# Designing a nanobody against a Rap1a immunity protein domain

The target is a Rap1a immunity protein domain-containing protein from Granulicella tundricola, possibly just one domain of it.

Target sequence: MAQTSGLGLYQSCQLTTKPENSLSENDHLRYVTCVVFVTAITMGYEMGTKTRCVAAGTTNTQLGIIVYKYLDDHPEMLNLDPGTLTIRAVRQAFPCPVKH

The binder is a 118-residue nanobody, numbered sequentially along its chain rather than by an antibody scheme.

Starting sequence: QVKLEESGGGLVQAGGSLRLSCAASGSISSLDSIGWFRQAPGKEREFVADIFWSSGRAYYADSVKGRFTIYRDNYKNTVYLQMNSLKPEDTAVYYCNALQVSLFSDYWGQGTQVTVSS

Structure prediction before any mutation:
Amino acid sequence: MAQTSGLGLYQSCQLTTKPENSLSENDHLRYVTCVVFVTAITMGYEMGTKTRCVAAGTTNTQLGIIVYKYLDDHPEMLNLDPGTLTIRAVRQAFPCPVKH
Amino acid sequence: QVKLEESGGGLVQAGGSLRLSCAASGSISSLDSIGWFRQAPGKEREFVADIFWSSGRAYYADSVKGRFTIYRDNYKNTVYLQMNSLKPEDTAVYYCNALQVSLFSDYWGQGTQVTVSS
């Protein structure tokens, strides 16, 4: 099941803040759900806006942490669309310059 | 297409206030949010504040919380940024930005200079 709400995104992306070797098999699946979702949404935004948001060397786990921290700071937004929240978090964390 | 026009920038002494305006026109009914970013010389552009178009809910960068207020005028399709207790580190070009997630698109104004002297 993909992300259906900001709350689901928050819960799955929380797992990116934990040592990977501490995750149960089920938690690892939820971790993967987070990082796949946030990278796909960010790629869509970069393609649509012709920008490059994710700085070289940024890991998928780091992107998940960035999204988690944004959501943790904004619990009143957890009922909102996870794609919108991902894009907002990314734009807060990175300048997203236009590609040449 | 969405068009954004900023105004209200200028020179002000530290501790002073300015109000920026961003007038939006065009296909604005599907916007998710309108807000402000800023870029100081030699630095990367950073988020300042935005407001959800449908709900009016505002969000602020930590560096401006308590000093800046963003709000909209539904009649004029205009978003304002009230900037109080300005500091020299607030000096930057301020850009209005409108986000349209359904089209994976955003729109930028041309920017307005804010300069805060000590």
């Amino acid at each position: 099941m993909a992300q259906t709400s900001g709350l689901g995104l928050y819960q799955s992306c929380q797992l990116t803040t934990k040592p990977e070797n501490s995750l149960s098999e089920n938690d690892h699946l939820r971790y993967v759900t987070c990082v796949v979702f946030v990278t796909a949404i960010t790629m869509g935004y970069e393609m649509g806006t012709k920008t490059r948001c994710v700085a070289a060397g940024t890991t998928n786990t780091q992107l998940g942490i960035i999204v988690y921290k944004y959501l943790d700071d904004h619990p009143e937004m957890l009922n909102l669309d996870p794609g919108t929240l991902t894009i907002r978090a990314v734009r807060q964390a990175f300048p997203c310059p236009v590609k040449h | 297409q969405v068009k954004l026009e900023e105004s209200g920038g200028g020179l002000v002494q530290a501790g002073g206030s300015l109000r920026l305006s961003c007038a939006a026109s065009g296909s604005i009914s599907s916007l998710d949010s309108i807000g402000w970013f800023r870029q100081a010389p030699g630095k990367e552009r950073e988020f300042v504040a935005d407001i959800f178009w449908s709900s009016g809910r505002a969000y602020y960068a930590d560096s401006v919380k308590g000093r800046f207020t963003i709000y909209r005028d539904n009649y004029k399709n205009t978003v304002y940024l009230q900037m109080n207790s300005l500091k020299p580190e607030d000096t930057a070009v301020y850009y209005c930005n409108a986000l349209q997630v359904s089209l994976f698109s955003d729109y930028w104004g041309q920017g307005t200079q804010v300069t805060v002297s000590s």

The target's site is mostly helical, combining nonpolar residues such as M77 and I87 with the positively charged R88 and R91. It also takes in a helical stretch at G44 to T49 and a loop at P95 to V98.

All structures and effects on binding here come from computation, not experiment. Each variant is compared with the parent, the best design so far.

## 1. What do F104L and S105H do in CDR3?

Result: The pair is predicted to be harmless, ranking about level with the parent, and is not kept. Binder F104 rests against target G44 and Y45 and shares a backbone hydrogen bond with T49. Leucine meets target I41 and G44 instead and loses that bond, while binder H105 hydrogen-bonds to the backbone of target G48. These shifts may offset each other.

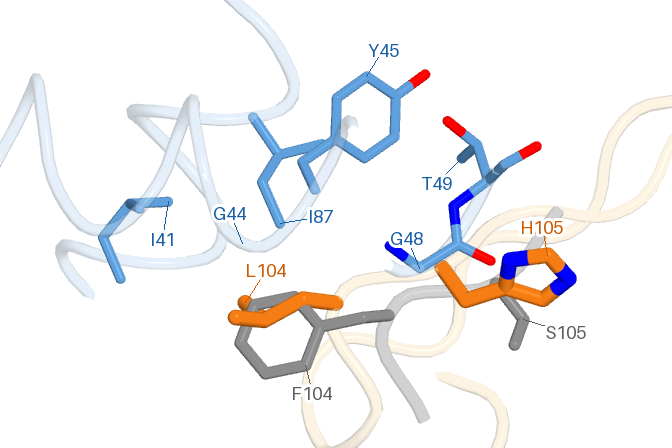
F104L and S105H near target G44, Y45, G48 and T49, with old side chains gray, new ones orange and target residues blue. The close-ups each come from a single predicted structure, whose polar contacts are dashed; the text follows the consensus of the predictions, so the two can differ.

## 2. How does S33G in CDR1 fare with S105G in CDR3?

Result: The variant ranks lower. In the parent, binder S33 grazes target R88 and binder S105 grazes target T49. With both glycines, no reliable binding arrangement emerges, perhaps because the loops become too flexible.

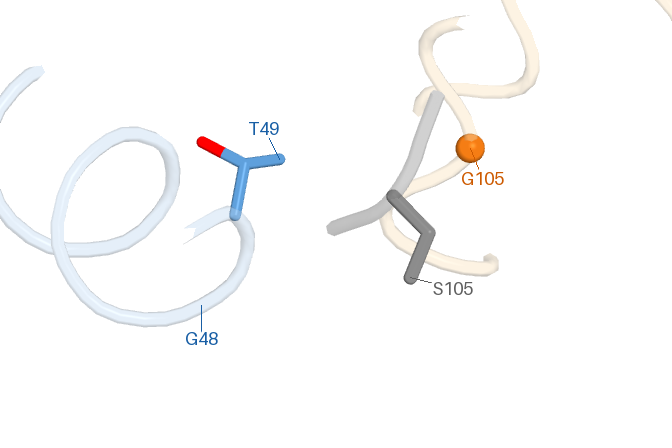
S105G beside target G48 and T49.

## 3. What follows from F52Q in CDR2 and L99E in CDR3?

Result: This pair is predicted to be very harmful. Binder F52 lies against target M77, L80 and R88, and binder L99 against target I87 and R91. Both hydrophobic side chains turn polar, and the complex cannot be modelled with confidence. Either mutation could be responsible.

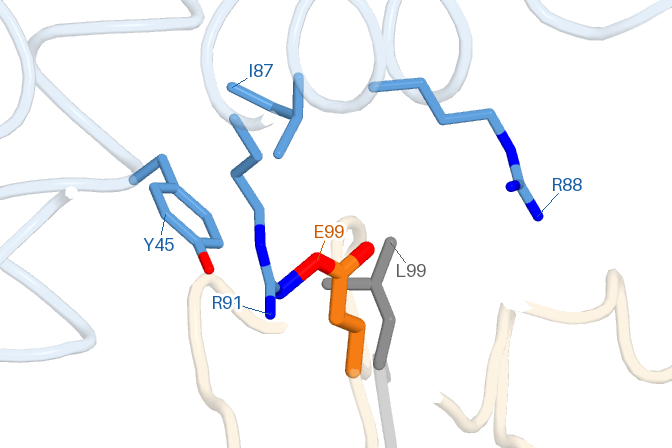
L99E among target Y45, I87, R88 and R91.

## 4. What does D106N do in CDR3?

Result: It ranks higher and becomes the parent. Binder D106 hydrogen-bonds to target Y45, whereas the neutral asparagine only brushes Y45, T49 and C96. Elsewhere, binder D50 gains a salt bridge with target R91, and F37 replaces E44 as a binder contact for target P95. Binder R57 loosens from target E76. The benefit may come from this resettling, since the local contacts do not explain it.

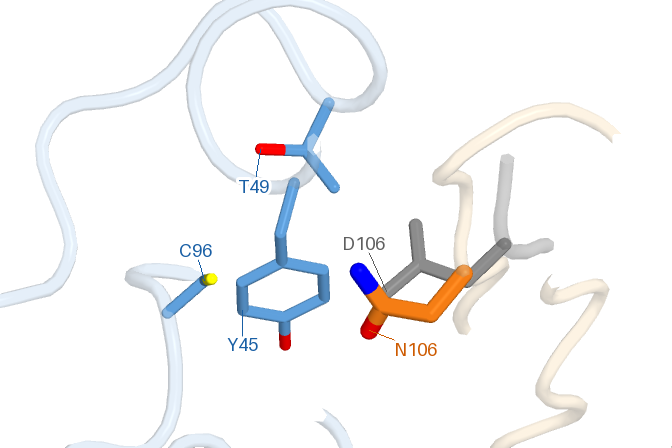
D106N beside target Y45, T49 and C96.

## 5. How does S105G fare alone in CDR3?

Result: It ranks far lower. Binder S105 has only faint contact with target G48 and T49, yet glycine leaves the binder's placement uncertain. The serine may help shape the loop around neighbouring F104.

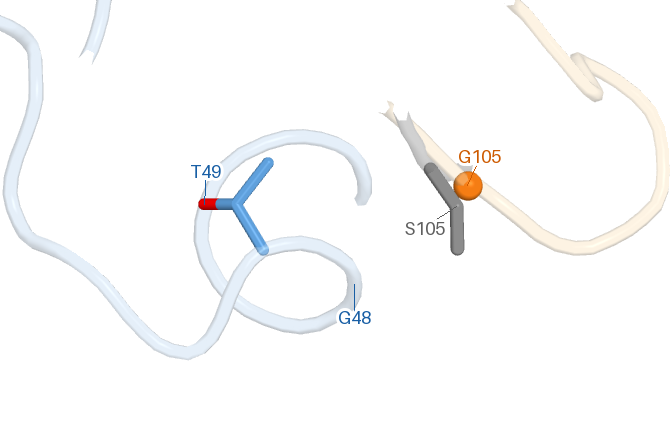
S105G next to target G48 and T49.

## 6. What about F52I in CDR2 with L99I in CDR3?

Result: The variant ranks much worse, with no dependable model of the complex. In the parent, binder F52 meets target L80 and R88, and binder L99 meets target I87 and R91. Isoleucine is also hydrophobic but branches close to the backbone, so shape may matter at one or both positions.

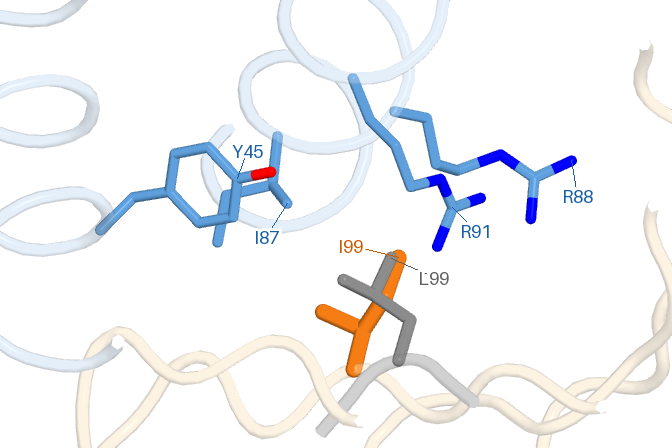
L99I among target Y45, I87, R88 and R91.

## 7. What happens with S33Y in CDR1 and R57E in CDR2?

Result: Together they are predicted to be very harmful, and the docking becomes unreliable. Binder S33 sits lightly against target R88 and R91, where tyrosine may be too bulky. Binder R57 skims target E76, which a glutamate could repel.

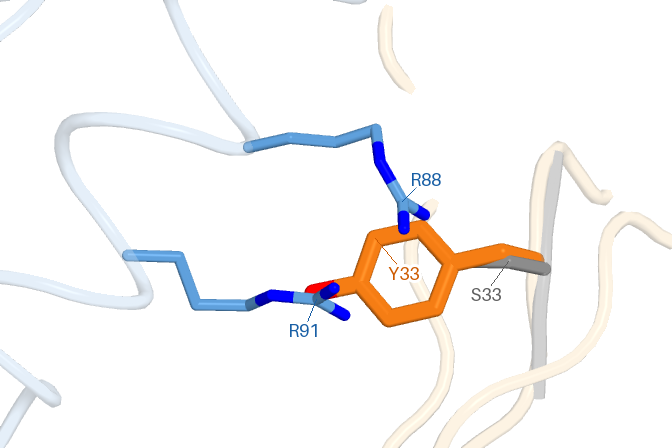
S33Y near target R88 and R91, with the variant laid onto the parent's pose.

## 8. What does D50E do in CDR2?

Result: It ranks far worse. Binder D50 forms salt bridges with target R88 and R91. Glutamate keeps the charge and adds a methylene group, yet yields no trustworthy complex. The acid probably needs the right reach as well as the right charge.

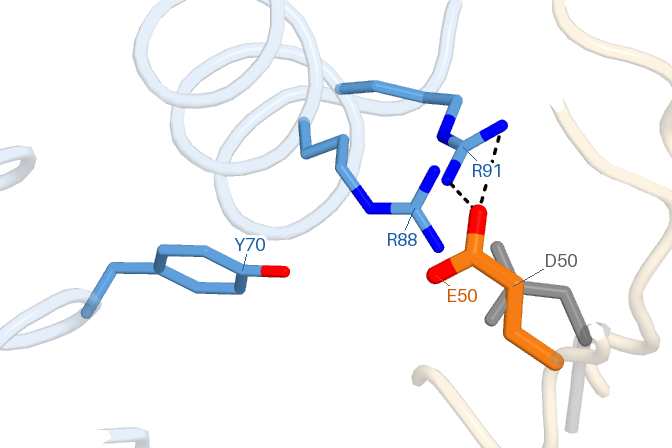
D50E near target Y70, R88 and R91.

## 9. How does D32Y fare in CDR1?

Result: The mutation is predicted to be very harmful. Binder D32 has no consistent contact with the target, so no lost contact explains why the variant's placement is uncertain. Tyrosine may disturb the loop or remove a useful negative charge near target R88.

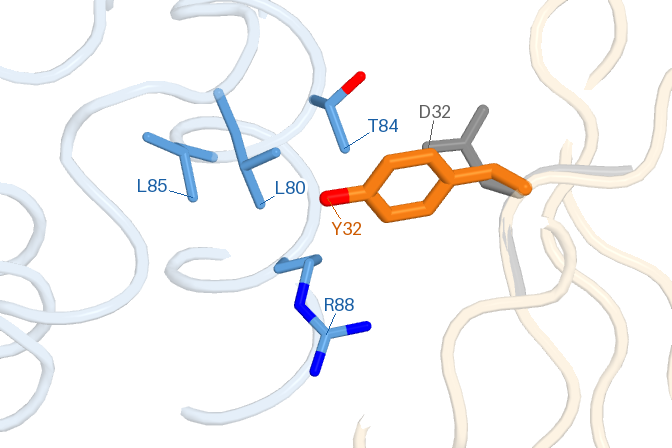
D32Y near target L80, T84, L85 and R88, superimposed on the parent's pose.

## 10. What do V101I and S105K do in CDR3?

Result: The variant ranks worse. Binder I101 lies against target T84 and I87 as valine does, and binder K105 grazes target G48 and T49 as serine does. Binder N106 even gains contact with target Y45, so the contacts leave the decline unexplained.

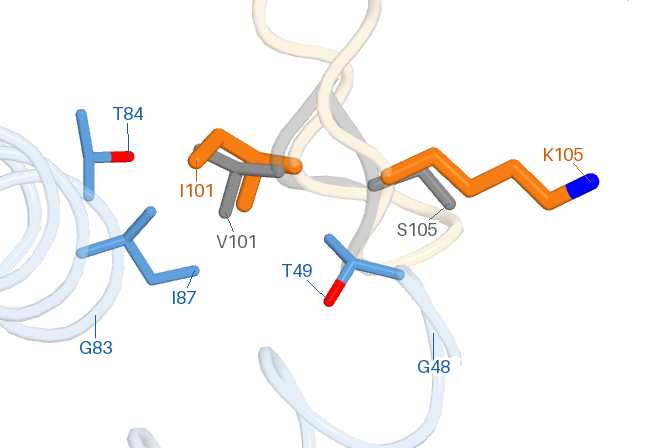
V101I and S105K with target G48, T49, T84 and I87.

## 11. What follows from S33T in CDR1 and S105L in CDR3?

Result: This pair ranks much lower and gives no reliable complex. Binder S33 lightly meets target R88 and R91, as binder S105 does target G48 and T49. Both replacements add nonpolar bulk, which may fit poorly at either spot.

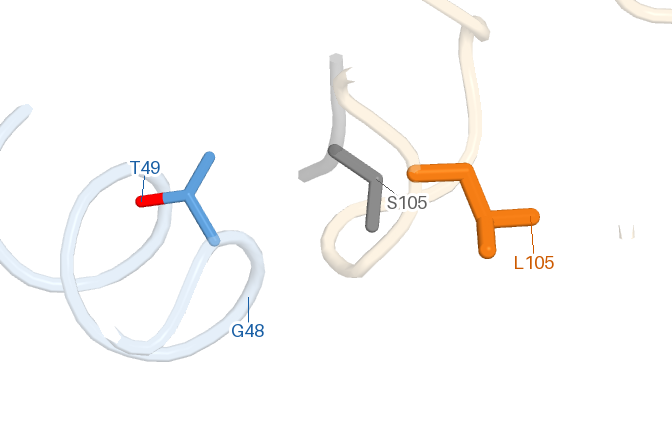
S105L beside target G48 and T49, overlaid on the parent's pose.

## 12. How does S33E in CDR1 fare with Y59N in CDR2?

Result: The combination is predicted to be very harmful, leaving the binding arrangement unresolved. Glutamate in place of binder S33 might seem suited to nearby target R88 and R91, but could crowd them. Asparagine also removes the ring that binder Y59 lays against target E76 and M77. The effects cannot be separated.

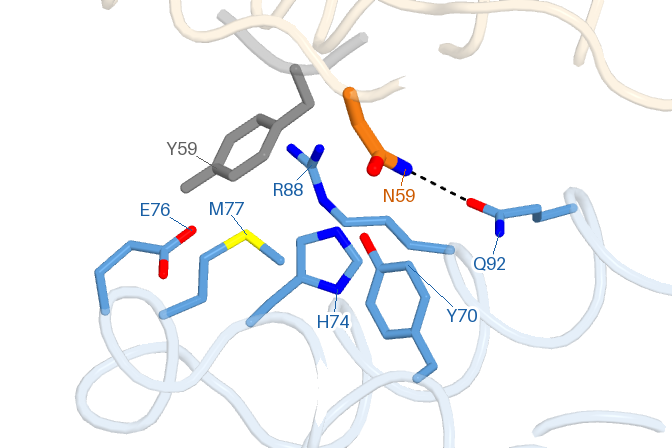
Y59N near target H74, E76 and M77.

## 13. What do F52E in CDR2 and F104M in CDR3 do?

Result: The variant ranks far higher and becomes the parent, retaining D106N. Binder E52 gives up phenylalanine's contact with target L80, but stays against R88 and forms a salt bridge with it. Binder M104 preserves the contacts with target G44, Y45 and I87 and the backbone hydrogen bond with T49.

Target R88 also gains a salt bridge with binder D32 while losing the one with D50. Target R91 gains hydrogen bonds with binder S33 and the backbone of N97. Better pairing of the arginines plausibly explains the improvement, though neither mutation is tested alone.

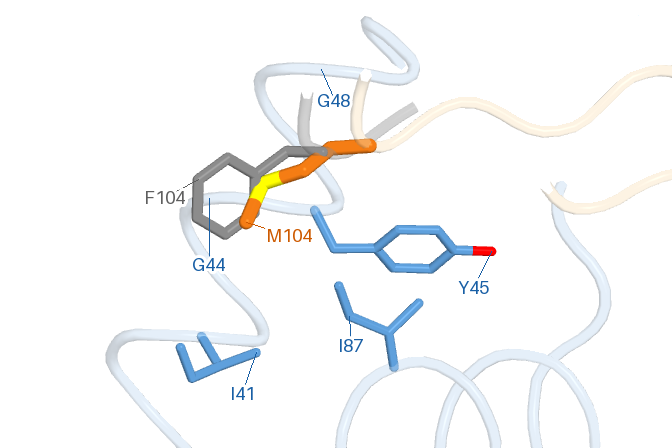
F104M among target I41, G44, Y45, G48 and I87.

## 14. What about A98D and L99E in CDR3?

Result: They rank far lower, with no confidently placed binder. Binder A98 only skims target R91, while binder L99 nestles against target I87, R88 and R91. Despite the nearby positive charges, this spot may need leucine's nonpolar surface, as all variants replacing it fare badly, though always alongside another mutation.

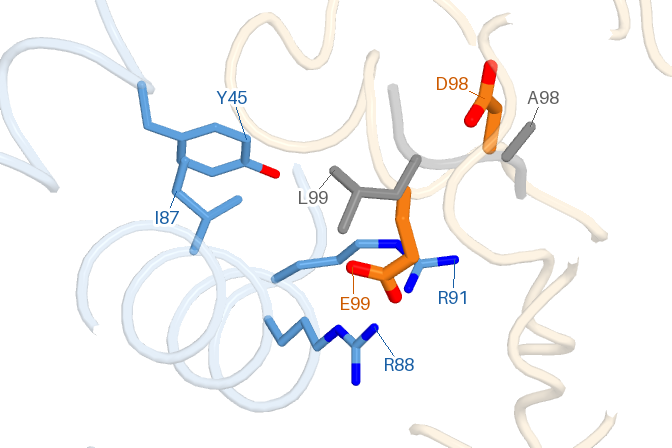
A98D and L99E near target I87, R88 and R91, laid onto the parent's pose.

## 15. What does N97G do in CDR3?

Result: It is predicted to be very harmful. Binder N97 hydrogen-bonds to target R91 through both backbone and side chain, and glycine keeps only the backbone bond. Binder N106 gains a bond to R91 but leaves target C96, and binder W108 leaves target P95. New contacts with target V98 apparently cannot compensate, suggesting that the asparagine helps organize this area.

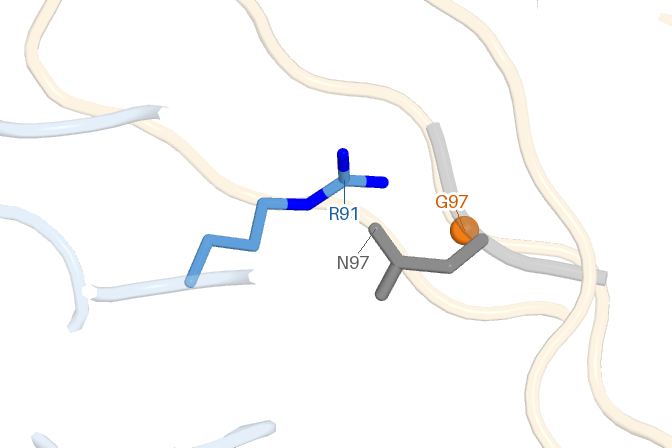
N97G beside target R91.

## 16. How does Y59F in CDR2 fare with A98V in CDR3?

Result: The variant ranks much worse. Binder F59 lacks tyrosine's hydroxyl but keeps its contacts with target H74 and M77. Binder V98 loses alanine's slight touch on target R91, and binder N106 parts from target C96. These small changes do not readily explain so large a drop.

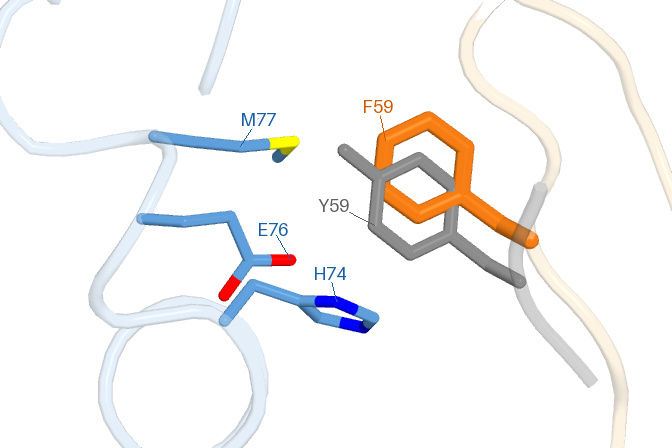
Y59F near target H74, E76 and M77.

## 17. What happens with V101D and N106D in CDR3?

Result: The pair ranks far lower and gives no dependable complex. Binder V101 rests against target T84 and I87, a largely nonpolar patch that probably suits a charge poorly. Binder N106, which in this parent hydrogen-bonds to target Y45 and contacts C96, reverts to the aspartate that ranks lower in variant 4. Both may contribute.

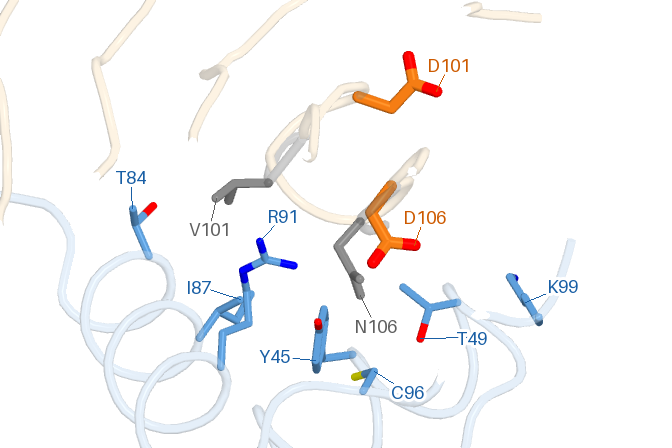
V101D and N106D with target Y45, T84, I87, R91 and C96.

## The best design

Variant 13, carrying F52E, F104M and D106N, ranks best overall and far higher than the starting design. Its interface is predicted with confidence.

Final sequence: QVKLEESGGGLVQAGGSLRLSCAASGSISSLDSIGWFRQAPGKEREFVADIEWSSGRAYYADSVKGRFTIYRDNYKNTVYLQMNSLKPEDTAVYYCNALQVSLMSNYWGQGTQVTVSS

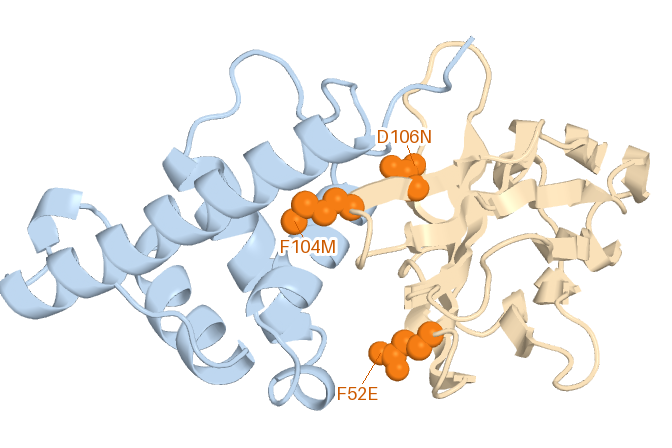
The final complex, with the target pale blue, the binder pale orange and side chains that differ from the start as orange spheres.

## What does this target want from a binder?

The predictions favor well-placed acidic and polar partners for the target's arginines. Binder D32 and E52 pair with target R88, while binder D50, S33 and N97 engage target R91. Single mutations support keeping aspartate at binder positions 32 and 50 and asparagine at 97.

They also favor nonpolar CDR3 side chains around target I87, supplied by binder L99, V101 and M104. The last also covers target G44 and Y45 and bonds to T49 through its backbone. Serine at binder position 105 and neutral asparagine at 106 suit this loop. At the edges, binder Y59 lays a ring against target H74 and M77, and framework residues F37, R45, F47 and W108 meet target Q92 and the P95 to V98 loop.

The predictions disfavor glycine at binder positions 97 and 105, a longer acid at 50 and tyrosine at 32. Evidence from paired mutations also cautions against enlarging binder S33 or putting acids at 98, 99 and 101. Negative charge appears useful only where it can reach an arginine without displacing the nonpolar CDR3 contacts.